Designing a nanobody against bacterial tRNA-specific adenosine deaminase

The target, a bacterial tRNA-specific adenosine deaminase: MRSDFDEKFMRHALSLADKAESLGEIPVGAVLVDSEGNILGEGWNFSITENDPTAHAEIVALRNAAKKVQNYRLLNTTLYVTLEPCTMCAGAILHSRIQRLVFGASDYKTGAVGSRFHFLMIIK

The starting nanobody: QVQLVESGGGLVQPGGSLRLSCAASGISIRGKSMGWYRQAPGKQRELVARSGRRGGTKYADSVKGRFTISRDNDKSTVYLQMNSLKPEDTAVYYCNIRIYNLPERTMEESWGQGTQVTVSS

A model of the two together, with the target as the first chain:
């Protein structure tokens, strides 16, 4: 089921957010996954570490995936991110041509409380 | 207004134990990243232990197995249990909270005033 995939990979993105926290970064994580469930790229917030205001988890994940597949167009993929993308990241997402965006709710709680996911289909 | 007040420091012999407390007011610590740092004279402040937003813990290598961070969210208090203390653990210990504004992707920190721990024979 697609919802089982989405929960699995959103939990992976959450683990990347926890990694960012441990490194002194803002706790946002992202992962780009192909239609077969393969992780193409991972990212977490690097803005503080790199002194780079654009180094959001989404941007890092997209760049890493594009390098791995050697193509800047990332067709038939889903980006999972623990936080709703800002305007900058939304633009990058459109340029990358990913198929689906799944992001965490703004009132996301830790621990045993279930997460609410928002789906935004980016077609064309 | 966020305030952190440390307590439990003191003088202890090598091999002894102390338990530090950090009471937070003006904020719930539930879901917040809480940490203990220390600073010895002439040295930079260093992370000792952190209790993350989601319950994970991280320790400096020098204290693993000897120190334990814990929290009581209902009392808005974070603890550092320090066992098998050594002279090199002598420092001022500071409590830290990180407050994230995730939509803005910004972070603010607040610090306590510190509590002295001295390990000496």

Numbering is sequential along each chain. The target site combines acidic residues (Asp18, Glu21, Glu58) with a hydrophobic patch (Ile26, Pro27, Val28, Leu83). In the binder's CDR2 loop, Arg53 forms salt bridges with target Asp18 and Glu21, and Arg54 pairs with Asp18. In CDR3, Tyr100 and Leu102 cover the patch, while Arg105 reaches target His56 and Glu58. All structures and effects described here are model predictions, untested by experiment.

Each step is compared with the reference, the best design so far, initially the starting nanobody. All mutations are in the binder.

Step 1 makes R53G, R54Q and T106M, and predicted binding is greatly reduced. No reliable binding mode emerges. Neither glycine nor glutamine can replace the salt bridges to target Asp18 and Glu21, which probably matters more than altering the binder's peripheral Thr106.

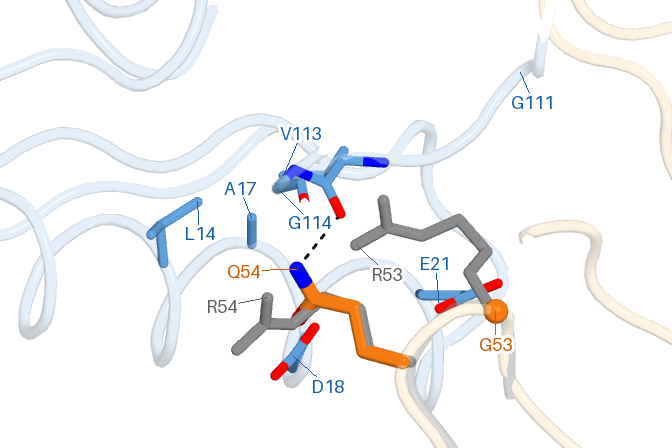
R53G and R54Q near target Asp18 and Glu21, with old side chains gray, new ones orange and target residues blue. Here and below, any dashes link polar atoms that lie close in one sampled model; the text follows the consensus of the predictions, so the two can differ.

Step 2, Y100R with R105P, scores far below the reference, leaving the binder's placement uncertain. Y100R puts charge where a ring lay against target Ile26 and Pro27. Proline cannot pair with target Glu58 and may distort CDR3, so either mutation could be responsible.

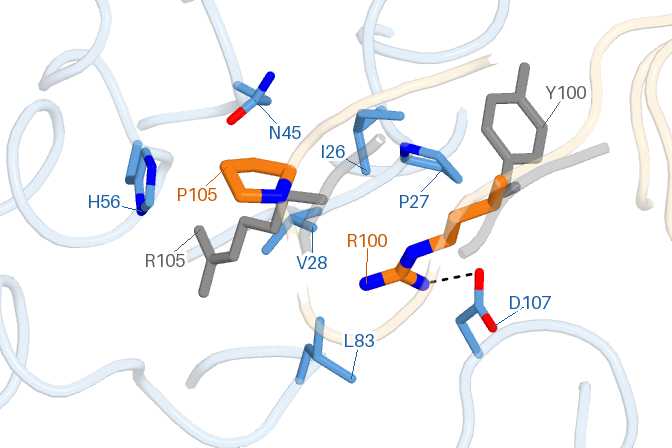
R105P and Y100R near target Ile26, Pro27 and His56.

Step 3 introduces G31L, L102Y and P103R, and predicted binding is essentially unchanged. The new CDR1 leucine meets target Thr110, and the tyrosine adds target Ile26 and Lys109 to its position's contacts, while the arginine finds no steady partner. Extra contact brings no clear gain, and these mutations are not kept.

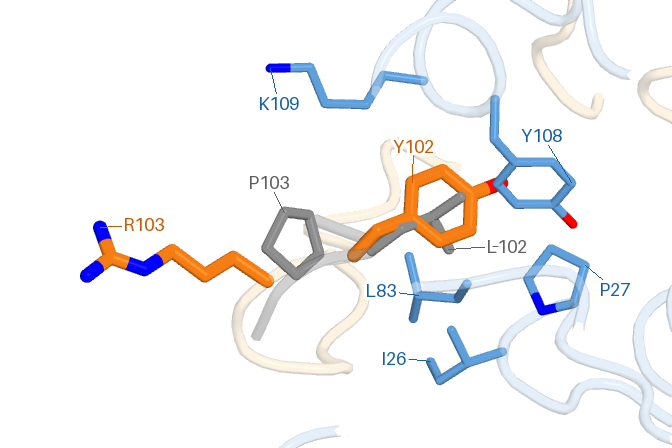
L102Y and P103R near target Ile26, Leu83 and Lys109.

Step 4, combining R98H, Y100K and M107Y, is predicted to destabilize the complex severely. No dependable structure results. Binder Arg98 and Met107 only graze the target, so the likeliest cause is trading Tyr100's ring for a charged chain beside the hydrophobic patch.

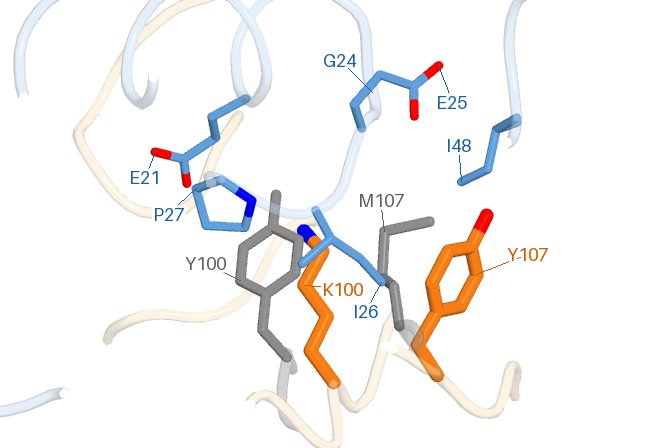
Y100K and M107Y near target Ile26, Pro27 and Ile48.

With G52V, R98Q and Y100I in step 5, predicted binding is much weaker. The binder again cannot be placed reliably. Isoleucine is hydrophobic, so target Ile26 and Pro27 may need a flat ring in particular, though the accompanying mutations prevent a firm conclusion.

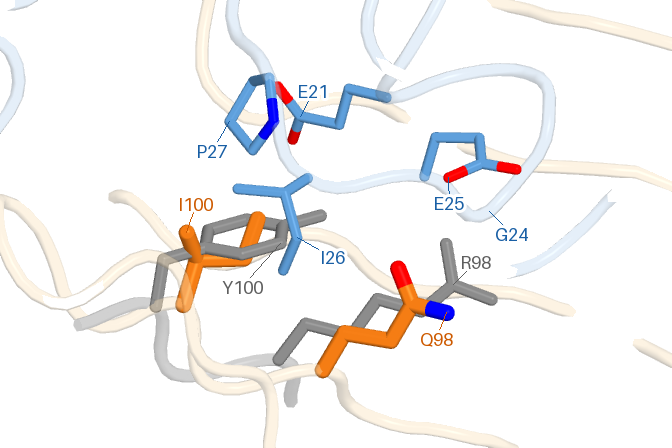
Y100I and R98Q near target Glu21, Ile26 and Pro27.

Step 6 pairs G31R with R105W and is expected to reduce affinity sharply. The binding mode is unresolved. Binder Gly31 has no steady contact to lose, whereas Arg105 lies against target Val28 and Leu83, hydrogen-bonds to His56 and pairs with Glu58. Tryptophan offers bulk but lacks the charge this pocket seems to need.

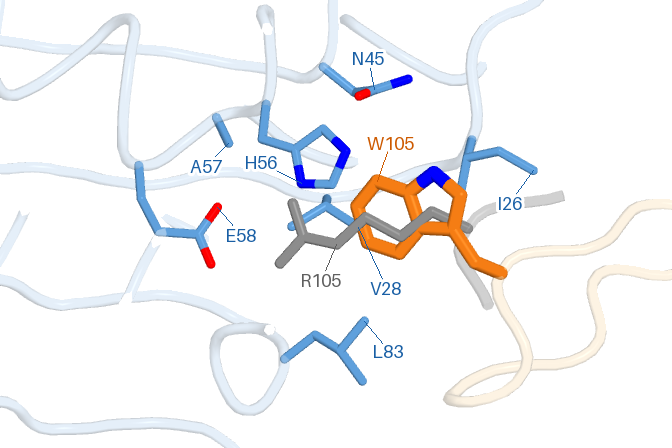
R105W near target Val28, His56 and Glu58.

Step 7, with G31S, R54D and M107Q, scores far below the reference and yields no trustworthy geometry. R54D turns a salt bridge with target Asp18 into a likely repulsion, a more plausible cause than the other mutations, at positions with little contact.

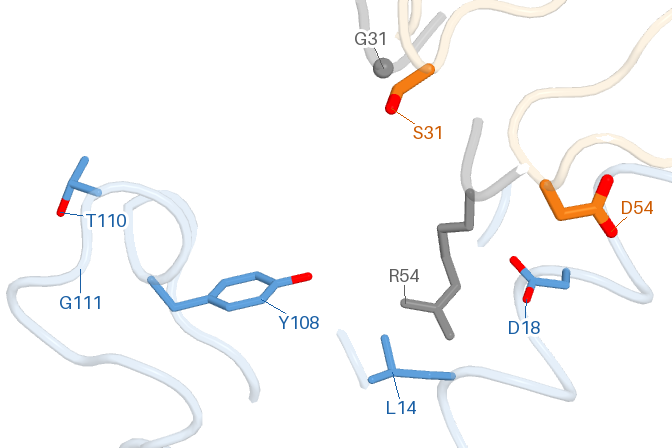
R54D and G31S near target Asp18 and Thr110.

Step 8 makes K32N and G52F, and predicted binding is improved. Where glycine only brushed target Glu21, the CDR2 phenylalanine rests against Glu21 and Ser22, although binder Lys58 loses its hydrogen bond to the Ser22 backbone. Filling that space probably helps, since binder position 32 has no steady contact before or after, but the mutations are not tested separately. Both enter the new reference.

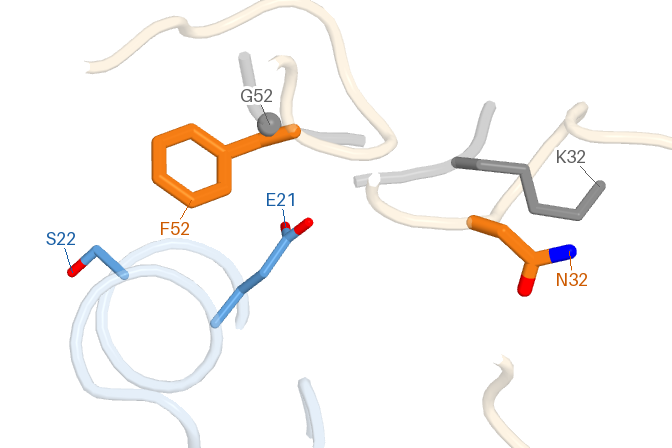
G52F and K32N, with target Glu21 and Ser22.

Step 9 tries R53Y, R54K and L102H, and predicted binding is greatly reduced. The tyrosine still lies against target Glu21 and Pro27 but loses arginine's salt bridges and hydrogen bonds. Lysine only skims target Asp18, hinting that charge alone is insufficient, and histidine keeps target Leu83 but loses Pro27.

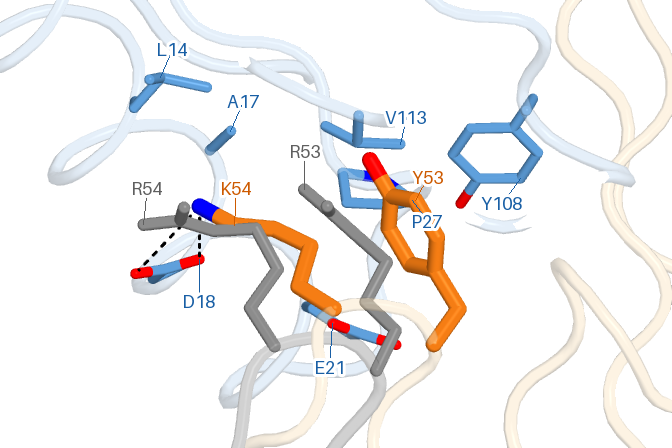
R53Y and R54K near target Asp18, Glu21 and Pro27.

In step 10, R53D, R54K and R105Y are predicted to destabilize the complex severely. Neither new CDR2 residue holds a steady contact, and the binder sits differently, with the tyrosine against target Gly43, Trp44, Phe46 and Val60. The arginines apparently help set its orientation.

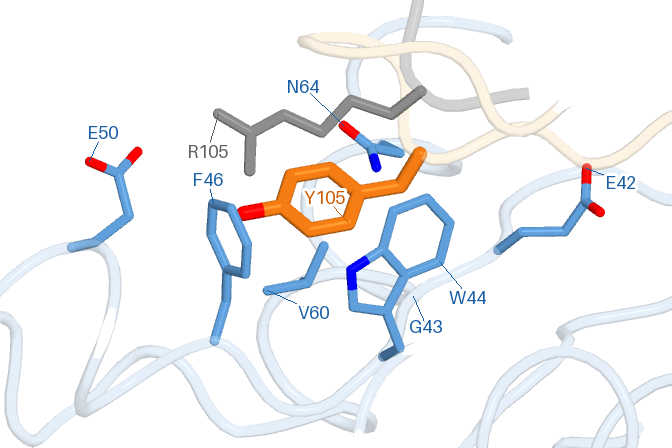
R105Y near target Trp44, Phe46 and Val60, with the old binder laid onto the new pose.

Step 11, L102F with M107I, scores about level with the reference. Phenylalanine adds contact with target Ile26, which isoleucine touches as methionine did. Binder Tyr100 meanwhile leaves Ile26 and hydrogen-bonds to target Glu21, so gains and losses may cancel. The reference stands.

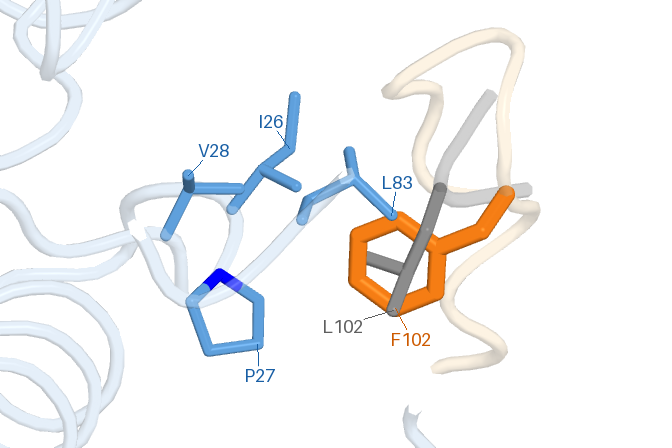
L102F near target Ile26, Pro27 and Leu83.

Step 12 makes R30K and F52W, leaving predicted binding essentially unchanged. Tryptophan covers target Glu21 and Ser22 as phenylalanine does, and the CDR1 lysine only grazes target Thr110. A larger ring seems tolerated without adding anything, and neither mutation is kept.

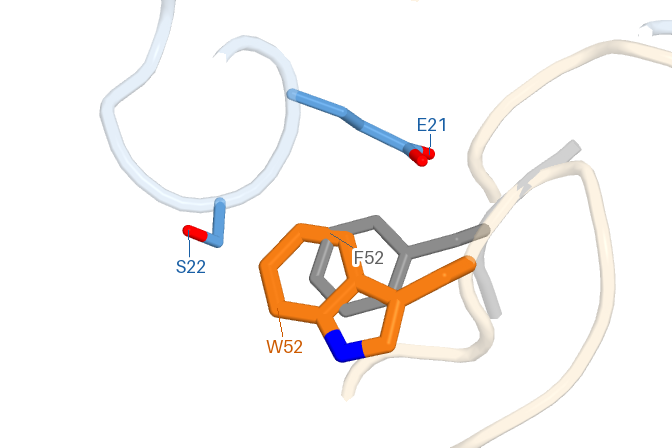
F52W near target Glu21 and Ser22.

With R53F and R105S in step 13, predicted binding is much weaker. The binder shifts. Phenylalanine preserves the backbone hydrogen bond to target Glu21, and serine still touches target His56, but the salt bridges from both positions vanish. Packing apparently cannot substitute for charge pairing here.

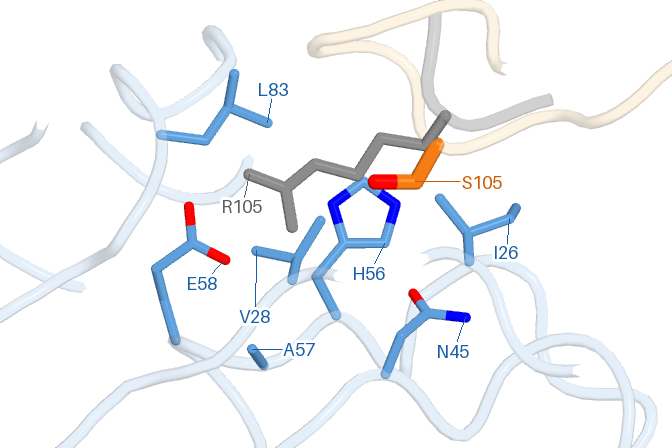
R105S near target Ile26, His56 and Glu58.

Step 14, R54I with R105N, is expected to reduce affinity greatly. No credible arrangement is found, plausibly because these neutral side chains cannot form the salt bridges to target Asp18 and Glu58.

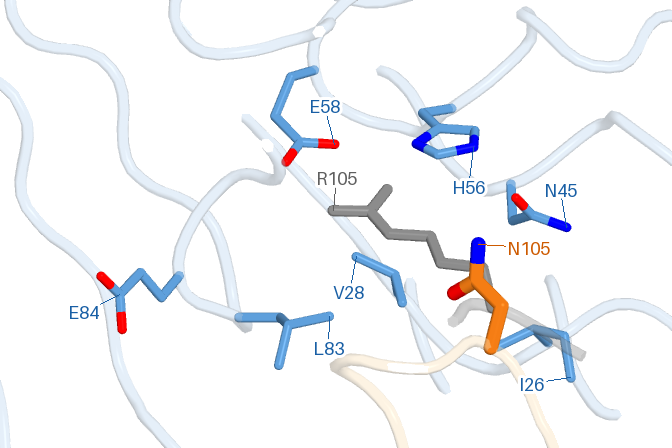
R105N near target His56 and Glu58.

Step 15 combines F52R, R54T and R98K and scores far below the reference, with no well-defined complex. It removes both the ring against target Glu21 and Ser22 and a salt bridge to Asp18. Either loss probably outweighs the conservative change at the binder's peripheral position 98.

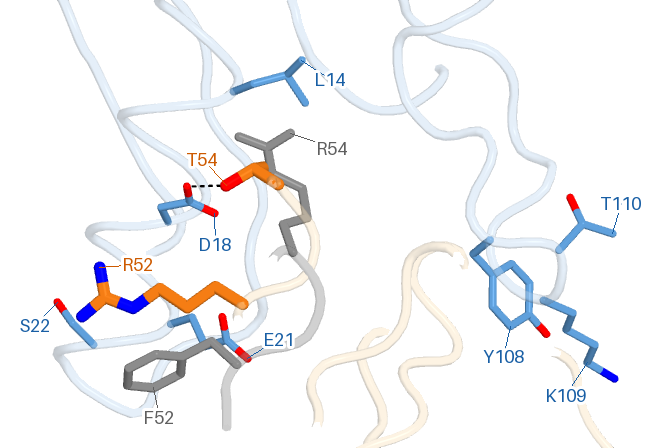
R54T and F52R near target Asp18, Glu21 and Ser22.

In step 16, R98G, Y100Q and L102N leave predicted binding far weaker and the binder's position unsettled. Polar amides replace the side chains covering target Ile26, Pro27 and Leu83, and are likely poor partners for that nonpolar surface.

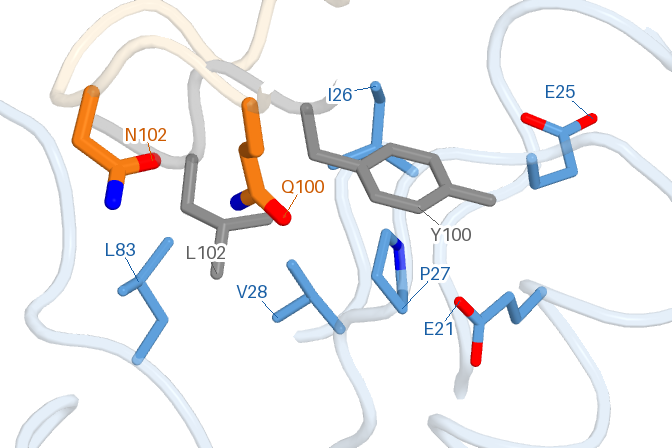
Y100Q and L102N near target Ile26, Pro27 and Leu83.

Step 17, with L102F, E104T and M107I, is predicted to stabilize the complex, and all three are kept. Phenylalanine extends beyond target Pro27 and Leu83 to Ile26, Val28 and Lys109, and isoleucine adds target Glu25. Binder Tyr100 gains a hydrogen bond to target Glu21, while binder Arg53 loses its salt bridge there. Only E104T separates this design from step 11, so it tips the balance in this background. Direct contacts do not explain why, as neither glutamate nor threonine holds one steadily. Removing a negative charge near an acidic site may help, or the loop may settle differently.

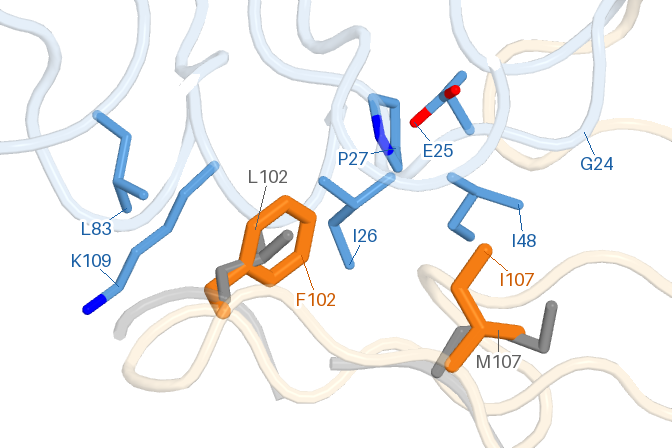
L102F and M107I near target Glu25, Ile26, Leu83 and Lys109.

The best design overall carries K32N, G52F, L102F, E104T and M107I. It scores far above the starting nanobody, with moderate confidence in its predicted interface.

Its sequence: QVQLVESGGGLVQPGGSLRLSCAASGISIRGNSMGWYRQAPGKQRELVARSFRRGGTKYADSVKGRFTISRDNDKSTVYLQMNSLKPEDTAVYYCNIRIYNFPTRTIEESWGQGTQVTVSS

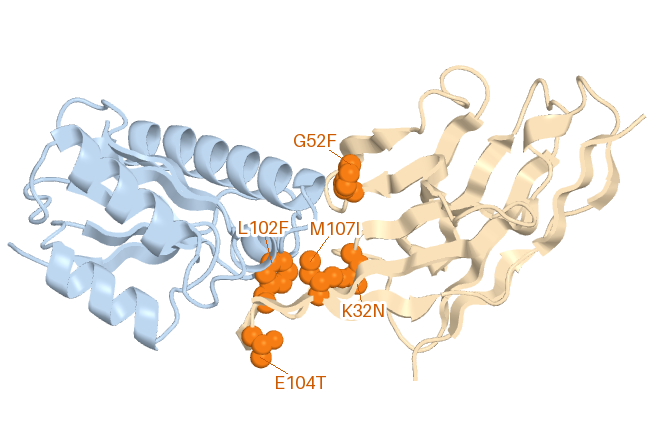
The final complex, with the target pale blue, the binder pale orange and side chains that differ from the start as orange spheres.

Against this target, the predictions favor arginines for the acidic residues and aromatic rings for the surface between them. The binder's Arg54 pairs with target Asp18, its Arg53 hydrogen-bonds to target Glu21 and the Pro27 backbone, and its Arg105 engages target Asn45, His56 and Glu58. Binder Tyr100, Phe102 and Ile107 cover the hydrophobic patch, the latter two giving a gain when joined by neutral Thr104. At binder position 52, either phenylalanine or tryptophan suits target Glu21 and Ser22.

The predictions disfavor replacing binder Arg53, Arg54, Tyr100 or Arg105, or putting histidine or asparagine at position 102. Every design that does so has much weaker predicted binding, although each carries several mutations, so the cost of any single one remains an inference.